User: The target is antibiotic biosynthesis monooxygenase from Eubacteriales: MKAITFGILESKDGSEEALIKLIHEHMDAVKQQPGLKEGYVARAKGSPNKFLVASVWENEEAQQAAMVKLSGEPGAARNFLEMMQVLKGQPDFGNYLVESISKTPSE

The starting antibody Fv, numbered sequentially along each chain: VH: EVQLVESGGGLVQPGGSLRLSCAASGFTYGYFEVHWVRQAPGKGLEWVASIDPFFGNTYYADSVKGRFTISADTSKNTAYLQMNSLRAEDTAVYYCARIWYYFGQINRDGYWGQGTLVTVSS VL: DIQMTQSPSSLSASVGDRVTITCRASQSIGYYLAWYQQKPGKAPKLLIYSTRYLQSGVPSRFSGSRSGTDFTLTISSLQPEDFATYYCQQGNRNPLTFGQGTKVEIK

A model of the two together, with the target as the first chain:
């Protein structure tokens, strides 16, 4: 069963470039982790300070192992602390189990 | 190297007030919330309150809501629990605990102080 | 609020025995469960975080597992220093909640 790590983050005014840099550093570490299927970083339309970050994992075990490993690495932990310091308010984080997948009928 | 030290416990009459302090040291990186957890004599652990020191969000157990106030002074790396309108059932050892969050949900490196005793008795 | 139902409330065992303690969450908490050990007059000590990861310095005889909302702490070969009270604690959402504890006594 695939799993998703999801975050919505909004920077303080004037800190949007600092935030997206920190998000990219986070994703650089995430892409090294076993079981990542894909990752997304998106900027909200009409809100230059607001970003969506998502990672899709092959299963819950891979998602959990990655987060545990990264939380124990000083660089990744420091990167997360720096993200929190440039945010306008509390971010919306979540970890989800995929209940279903809908694809355009191929062929 | 991570240390949490509670202080401010003691004997107080019902209806009285106490202020507990939790001084932290050795935290050089990572994101932590501060929690107060209490344990009445011979009983289990009961969560009391928490604060997010970056955004200031506070949460309280129903049993203490309106009577207790949690706060933090990030410049002193210290959290406080102001306890008003104390009752006999508030008698407990009060622990300060620090919960590591990494993207909001990983409970890693749970650090606890040694506790401070609060006795509410006439 | 998420209730954590822990069982048994107490057990007696001999040195060398395999001991299992279970904790059930009233709703899904993913892998966000910790196990604590507490000896009389001492603060709780973290043993296991995120269901199955040993805290630094914790012996490998301790292990954790999950099946749905049921969580298990296992001590594969009980040692004299393991006589204590054990608590589970969910870390998925506030308010954090604890199981009522399991006292492990020497037979």
């Amino acid at each position: 069963m695939k799993a998703i790590t999801f975050g919505i983050l909004e920077s303080k005014d004037g800190s949007e470039e600092a935030l997206i840099k920190l998000i990219h550093e986070h994703m650089d570490a995430v892409k090294q982790q076993p079981g990542l299927k894909e990752g997304y970083v998106a900027r909200a339309k009409g809100s230059p300070n607001k970003f969506l970050v998502a990672s899709v994992w092959e299963n819950e075990e891979a998602q959990q192992a990655a987060m545990v490993k990264l939380s124990g690495e000083p660089g990744a932990a420091r990167n997360f602390l720096e993200m929190m310091q440039v945010l306008k308010g509390q971010p919306d984080f979540g970890n989800y189990l995929v209940e279903s997948i809908s694809k355009t009928p191929s062929e | 190297e991570v240390q949490l030290v509670e202080s401010g416990g003691g004997l107080v009459q019902p209806g009285g007030s106490l202020r507990l302090s939790c001084a932290a040291s050795g935290f050089t990186y990572g994101y932590f919330e501060v929690h107060w957890v209490r344990q009445a004599p011979g009983k289990g652990l009961e969560w009391v309150a928490s604060i997010d020191p970056f955004f200031g969000n506070t949460y309280y157990a129903d049993s203490v809501k309106g009577r207790f106030t949690i706060s933090a002074d990030t410049s002193k790396n210290t959290a406080y629990l102001q306890m008003n309108s104390l009752r006999a059932e508030d008698t407990a050892v009060y622990y300060c605990a620090r919960i590591w969050y990494y993207f909001g949900q990983i409970n890693r490196d749970g650090y606890w102080g040694q506790g401070t005793l609060v006795t509410v008795s006439s | 609020d998420i209730q954590m139902t822990q069982s048994p409330s107490s057990l007696s065992a001999s040195v060398g025995d395999r001991v299992t303690i279970t904790c059930r969450a009233s709703q899904s908490i993913g892998y966000y469960l910790a196990w604590y050990q507490q000896k009389p007059g001492k603060a709780p000590k973290l043993l296991i975080y995120s269901t199955r990861y040993l805290q630094s310095g914790v012996p490998s005889r301790f292990s954790g597992s999950r099946s749905g909302t049921d969580f298990t702490l296992t001590i594969s070969s009980l040692q004299p220093e393991d006589f204590a009270t054990y608590y589970c604690q969910q870390g998925n959402r506030n308010p954090l909640t604890f199981g009522q504890g399991t006292k492990v006594e020497i037979k």

Advisor: Every structure and outcome here is a computational prediction, with nothing measured in a lab.

User: The first trial changes heavy Tyr29 to Phe in CDR-H1 and light Tyr32 to Phe in CDR-L1. What happens?

Advisor: The pair is predicted to be neutral, so the starting design remains the reference. Each mutation removes a hydroxyl. Heavy Phe29 no longer rests on target Pro74 and Ala77, and light Phe32 cannot hydrogen-bond to target Asn95. Those contacts may be dispensable, or offset by new hydrogen bonds from heavy Tyr31 and Asp52 to target Gln85 and Gln90.

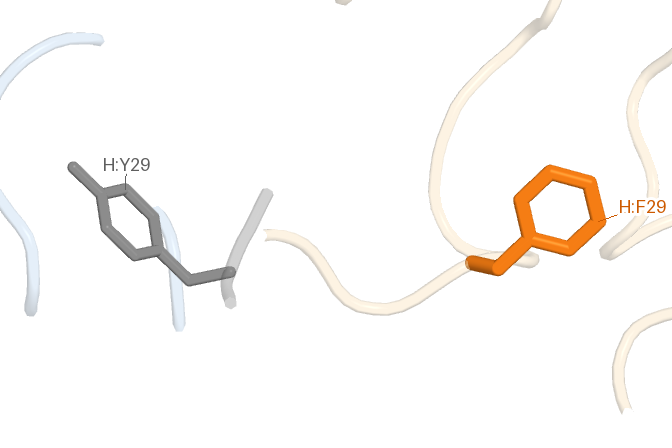
Heavy Tyr29 to Phe, old binder overlaid on the new pose, with old side chains gray, new ones orange and target residues blue, though none is near enough to draw here. Throughout, dashed lines are the polar contacts of just the one model drawn; the text counts only contacts that most of the models share.

User: What about heavy Phe103 to His in CDR-H3, with light Tyr31 to His in CDR-L1?

Advisor: That ranks worse. Heavy Phe103 sits among target His26, Phe80, Met83 and Phe93. Histidine adds a hydrogen bond to His26 and reaches Met67 but loses Met83, and this largely hydrophobic pocket may disfavor a polar ring. Light His31 keeps target Gln64 but gives up tyrosine's contacts with Glu60 and Glu61. Either mutation could be responsible.

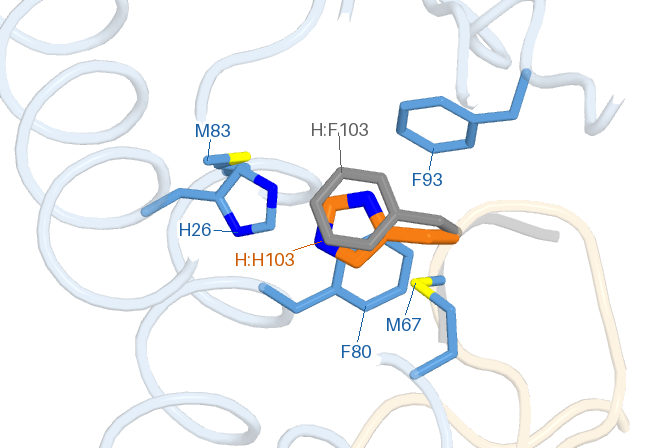
Heavy Phe103 to His beside target His26, Met67, Phe80, Met83 and Phe93.

User: And heavy Phe103 to Tyr, with heavy Tyr31 to Leu in CDR-H1?

Advisor: This is expected to be a weaker binder. Heavy Tyr103 keeps the pocket contacts and adds hydrogen bonds to target His26 and, through the backbone, Asn95. Heavy position 31 has no stable contact before or after. The contacts do not explain the drop, though burying a polar group at heavy 103 could cost more than it returns.

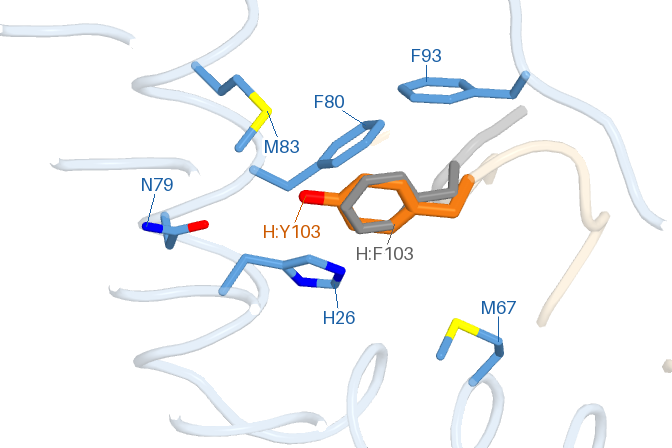
Heavy Phe103 to Tyr among target His26, Phe80, Met83 and Phe93.

User: How does heavy Tyr102 to Gln in CDR-H3 fare, with light Gly30 to Thr in CDR-L1?

Advisor: It ranks far worse. Heavy Tyr102 lies against target Met67, Leu70, Ser71, Ala76 and Phe80, all in helices, and glutamine holds none of them steadily. Light position 30 only grazes the target either way, so losing the broad aromatic surface is the likelier cause.

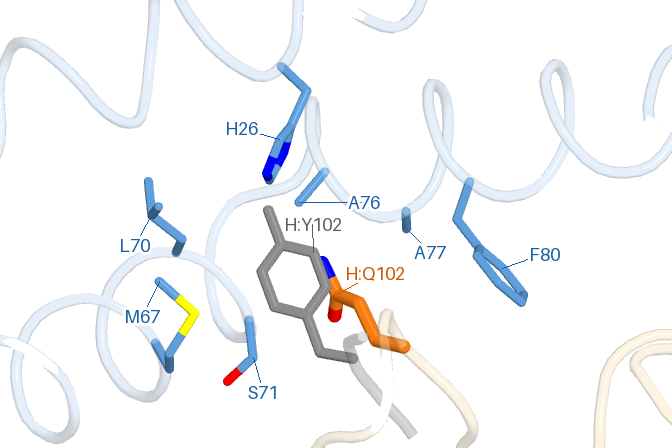
Heavy Tyr102 to Gln with target Met67, Leu70, Ser71, Ala76 and Phe80.

User: What if heavy Tyr102 goes to Val, and light Ser50 to Tyr in CDR-L2?

Advisor: The prediction is strongly deleterious, with no reliable pose from which to read new contacts. Valine is hydrophobic but probably too short to span tyrosine's patch. Light Ser50 just brushes target Gln64 and Val68, and a large ring there could also interfere.

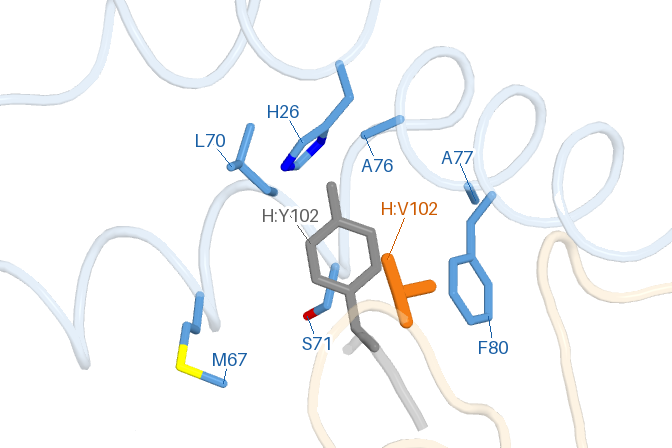
Heavy Tyr102 to Val with target Met67, Leu70, Ser71 and Phe80.

User: And heavy Tyr102 to Thr, with light Tyr53 to Asp in CDR-L2?

Advisor: A much weaker binder is expected, again without a trustworthy pose. Threonine is small and polar, and aspartate puts a charge where light Tyr53 covers target Gln64 and Val68. No trial isolates heavy 102, but large losses with three different partners suggest that its ring matters.

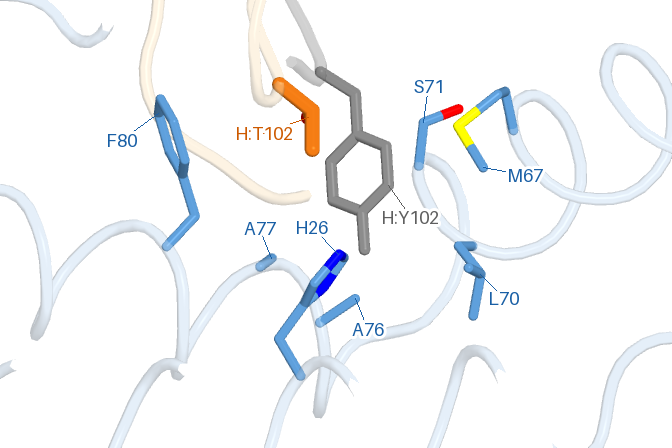
Heavy Tyr102 to Thr near target Met67, Leu70, Ala76 and Phe80.

User: What comes of heavy Tyr29 to Trp, with light Arg52 to Pro in CDR-L2?

Advisor: They rank worse. Heavy Trp29 loses target Pro74 and Ala77, light Pro52 loses arginine's faint contact with target Glu61, and heavy Trp100 also leaves Ala77. Heavy Phe29 sheds the same contacts in a neutral trial, so tryptophan's bulk or proline's backbone constraint seems a better explanation.

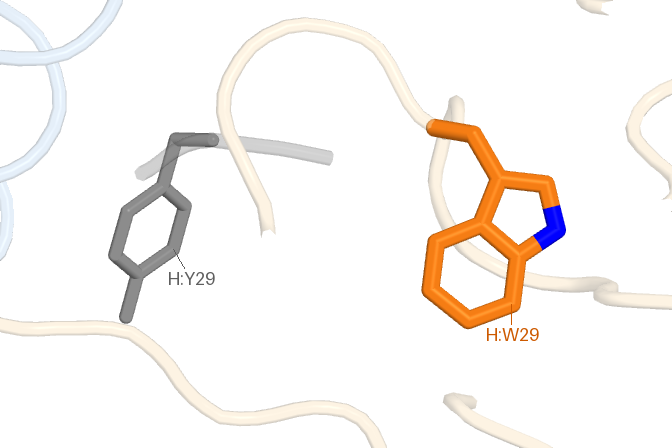
Heavy Tyr29 to Trp, old binder overlaid on the new pose, with no target residue near enough to draw.

User: How about heavy Tyr31 to Pro, with heavy Arg108 to Ala in CDR-H3?

Advisor: The combination is predicted to be deleterious. Alanine loses arginine's contact with target Ser71, and heavy Ile106 leaves target Met67. Heavy Pro31 merely skims target Leu81, where tyrosine has no stable contact. Proline might distort CDR-H1, but the two effects cannot be separated.

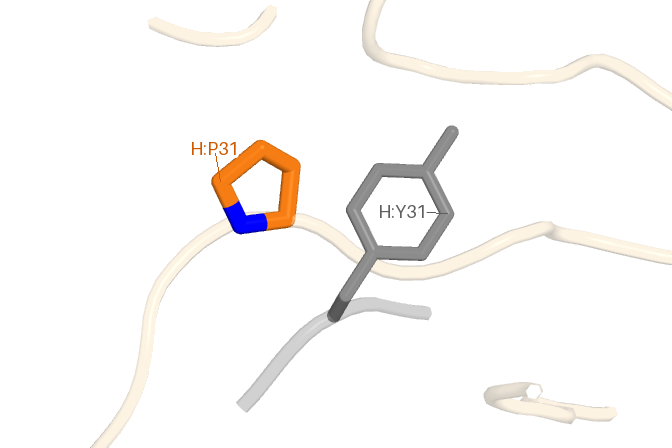
Heavy Tyr31 to Pro, old binder overlaid on the new pose, with no target residue in drawing range.

User: And heavy Tyr31 to Phe, with heavy Arg108 to Leu?

Advisor: This also ranks worse. Heavy Phe31 gains target Leu81 and Gln85, but heavy Leu108 loses Ser71, heavy Tyr29 loses Pro74 and Ala77, and heavy Phe54 loses Leu81. The new packing may simply displace its neighbors.

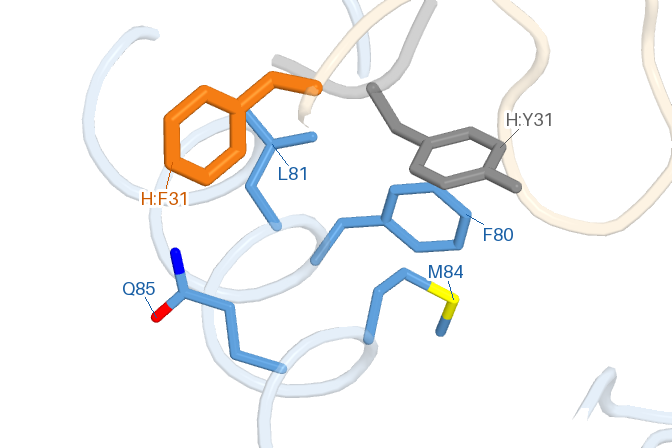
Heavy Tyr31 to Phe beside target Phe80, Leu81, Met84 and Gln85.

User: What about heavy Gly30 to Leu in CDR-H1, with heavy Arg108 to Glu?

Advisor: The ranking is about the same, and the reference stays. Heavy Leu30 grazes target Ala77 as well as Leu81, which glycine already skims. Heavy Glu108 loses target Ser71, which heavy Trp100 picks up. Since even charge reversal is tolerated here, the two preceding drops may owe more to replacing heavy Tyr31.

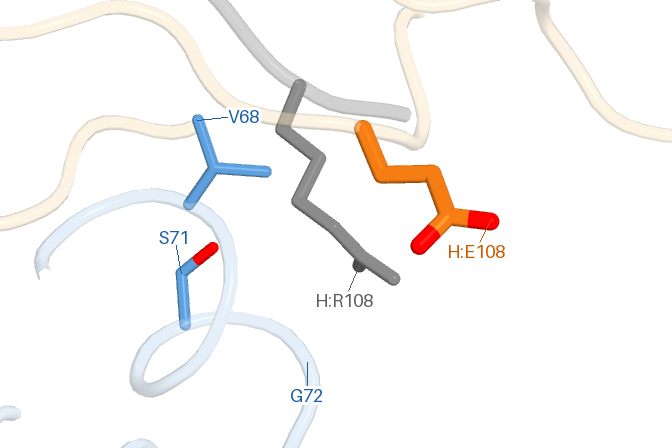
Heavy Arg108 to Glu near target Val68, Ser71 and Gly72.

User: What happens with heavy Phe54 to Leu in CDR-H2 and light Tyr31 to Phe?

Advisor: This ranks better and becomes the reference, carrying both mutations forward. Heavy Leu54 keeps target Met84 while releasing Leu81 and Gln85. Light Phe31 trades a hydrogen bond to target Glu61 for packing against it, and keeps Glu60 and Gln64, plausibly lying along their aliphatic stems. In this design heavy Tyr31 also rests on target Phe80 and Met84, perhaps helped by the smaller leucine. Neither mutation can be credited alone.

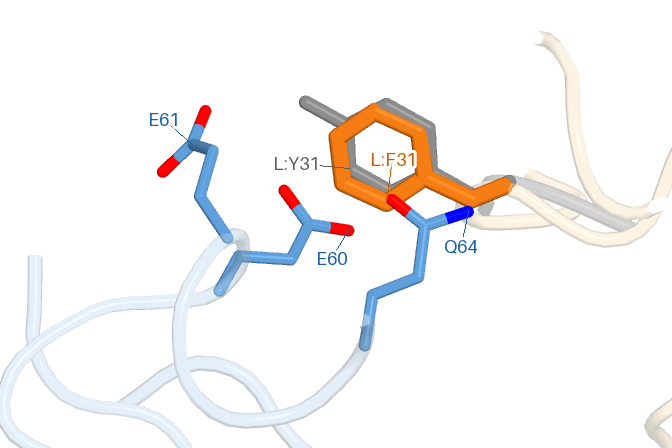
Light Tyr31 to Phe with target Glu60, Glu61 and Gln64.

User: From there, what about heavy Tyr31 to Asp, with heavy Trp100 to Phe in CDR-H3?

Advisor: A far weaker binder is predicted, and its pose is uncertain. Aspartate is a poor match for target Phe80 and Met84, while phenylalanine offers less surface than heavy Trp100 lays on target Ser71 and Ala77. Both could contribute.

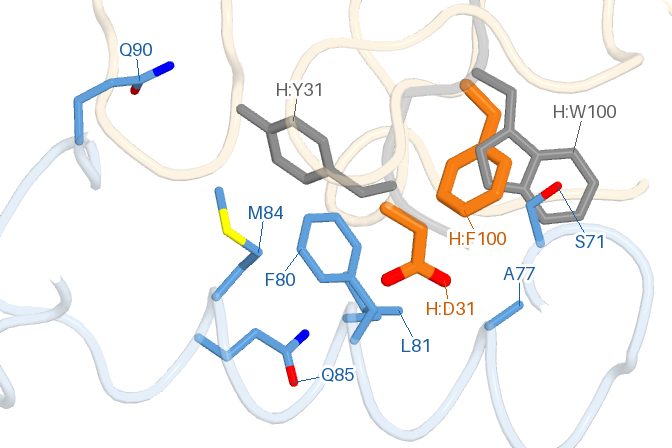
Heavy Tyr31 to Asp and Trp100 to Phe, overlaid on the earlier pose, with target Ser71, Ala77, Phe80 and Met84.

User: And heavy Asn57 to Thr in CDR-H2, with heavy Tyr101 to Lys in CDR-H3?

Advisor: These are predicted to be neutral and are not kept. Threonine reduces asparagine's hydrogen bond with target Gln90 to a light touch, so that bond appears optional. Heavy position 101 only brushes target Phe80 with either side chain, which may explain its tolerance of charge.

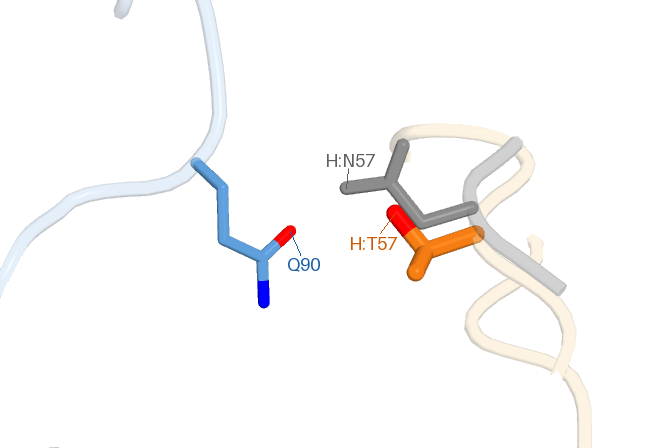
Heavy Asn57 to Thr beside target Gln90.

User: How do heavy Ile106 to Gln in CDR-H3 and light Tyr53 to His compare?

Advisor: They rank level with the reference, which stays. Heavy Gln106 loses target Met67, light His53 keeps target Val68 but loses Gln64, and light Tyr32 drops its hydrogen bond to target Asn95. These contacts seem to be secondary.

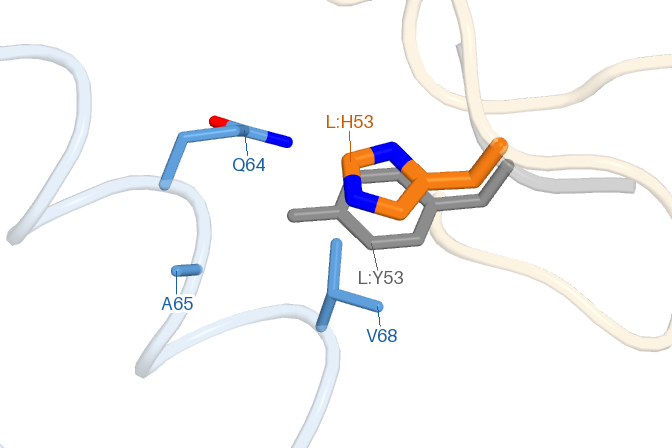
Light Tyr53 to His with target Gln64, Ala65 and Val68.

User: What about heavy Tyr101 to Arg and heavy Gly110 to Asp, both in CDR-H3?

Advisor: No real change is predicted, so neither is kept. Heavy Arg101 skims target Phe80 as tyrosine does, and heavy 110 has no lasting contact either way. Both charges probably stay clear of the buried interface.

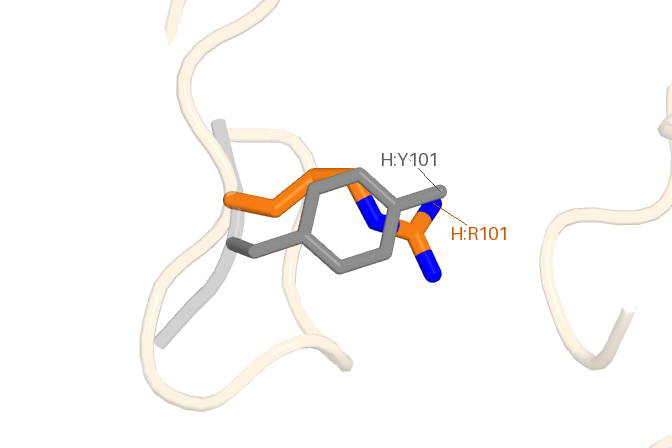
Heavy Tyr101 to Arg, with no target residue near enough to draw.

User: And heavy Tyr31 to Asp together with heavy Tyr101 to Arg?

Advisor: That ranks far worse. Heavy Asp31 exchanges packing on target Phe80 and Met84 for a salt bridge with Arg78. The pose shifts, and heavy Phe55 leaves the target loop at Leu87, Gly89 and Gln90. Heavy Arg101 still only grazes Phe80 and is tolerated in the previous trial, so aspartate is the likely cause.

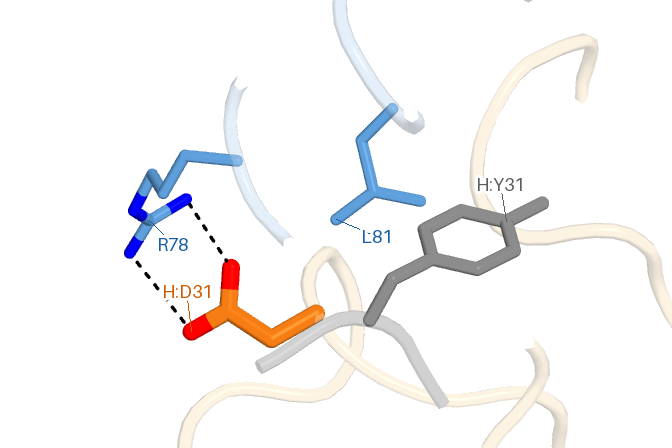
Heavy Tyr31 to Asp, old binder overlaid on the new pose, with target Arg78 and Leu81.

User: What of heavy Phe55 to Ile in CDR-H2, with light Tyr53 to Ile?

Advisor: The pair is predicted to be strongly deleterious, leaving no dependable pose. Heavy Phe55 spans target Met84, Leu87, Gly89, Gln90 and Pro91, where a flat ring probably fits better than a branched chain. Light 53 also loses the ring that covers target Gln64 and Val68, so the blame may be shared.

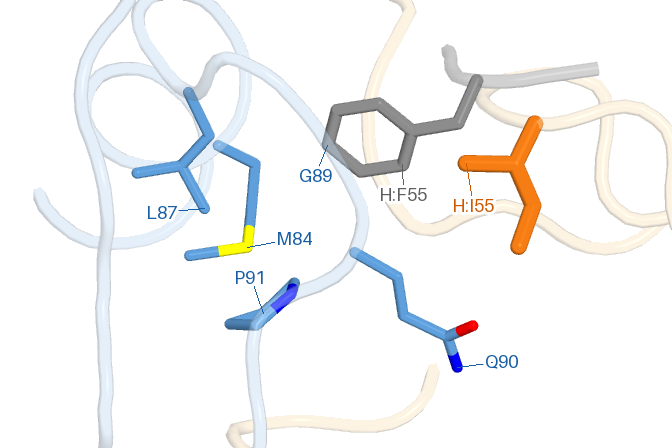
Heavy Phe55 to Ile with target Met84, Leu87, Gly89, Gln90 and Pro91.

User: How about heavy Tyr101 to Lys with light Tyr32 to Gln?

Advisor: This is expected to be a stronger binder, and both mutations enter the reference. Heavy Lys101 still just brushes target Phe80, while light Gln32 replaces a hydrogen bond to target Asn95 with a faint contact. Lysine appears earlier in a neutral pair, which hints at glutamine or the combination, but these contacts do not explain the gain.

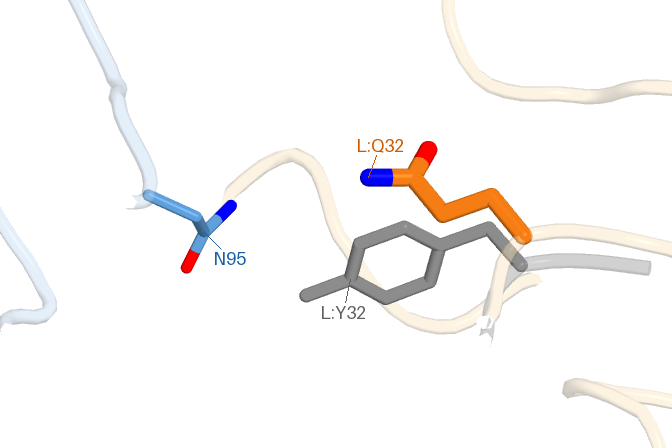
Light Tyr32 to Gln beside target Asn95.

User: Which design is best overall?

Advisor: The latest reference, which ranks far better than the start and has a confidently predicted interface. It carries heavy Phe54 to Leu, heavy Tyr101 to Lys, light Tyr31 to Phe and light Tyr32 to Gln.

Its sequences are: VH: EVQLVESGGGLVQPGGSLRLSCAASGFTYGYFEVHWVRQAPGKGLEWVASIDPLFGNTYYADSVKGRFTISADTSKNTAYLQMNSLRAEDTAVYYCARIWKYFGQINRDGYWGQGTLVTVSS VL: DIQMTQSPSSLSASVGDRVTITCRASQSIGFQLAWYQQKPGKAPKLLIYSTRYLQSGVPSRFSGSRSGTDFTLTISSLQPEDFATYYCQQGNRNPLTFGQGTKVEIK

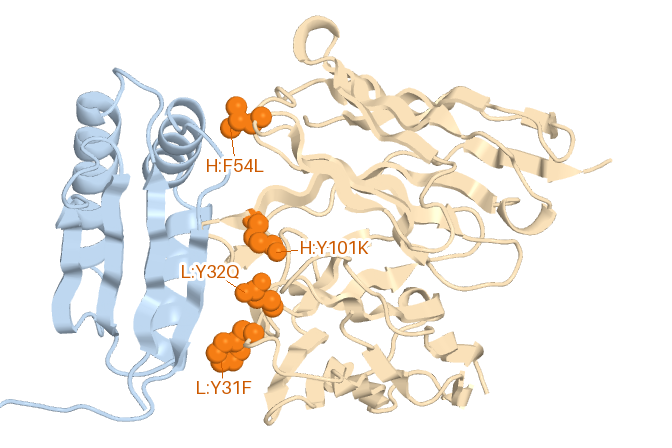
The final complex, target pale blue and binder pale orange, with side chains that differ from the start as orange spheres.

User: What does this target want from a binder?

Advisor: The predictions favor aromatic packing on its hydrophobic surface, though paired mutations make each assignment an inference. Keep heavy Tyr102 against target Met67, Leu70, Ser71 and Phe80, and heavy Phe103 in the pocket of His26, Phe80, Met83 and Phe93. Heavy Tyr31 and Trp100 cover target Phe80 and Leu81, while heavy Phe55 holds the loop from Leu87 to Pro91.

Around that core, the favored design has leucine at heavy 54 on target Met84, phenylalanine at light 31 along target Glu60, Glu61 and Gln64, and glutamine at light 32. It retains a ring at light 53 on target Val68, a hydrogen bond from heavy Gln105 to target Asn95, and a salt bridge from light framework Arg66 to target Glu60, though these last two residues are never varied. Heavy 101, 108 and 110 can accept charge.

Avoid shrinking heavy 55 or 102, adding polar groups at heavy 103, or replacing heavy Tyr31, especially with aspartate. In these predictions, a new hydrogen bond or salt bridge does not make up for lost core packing.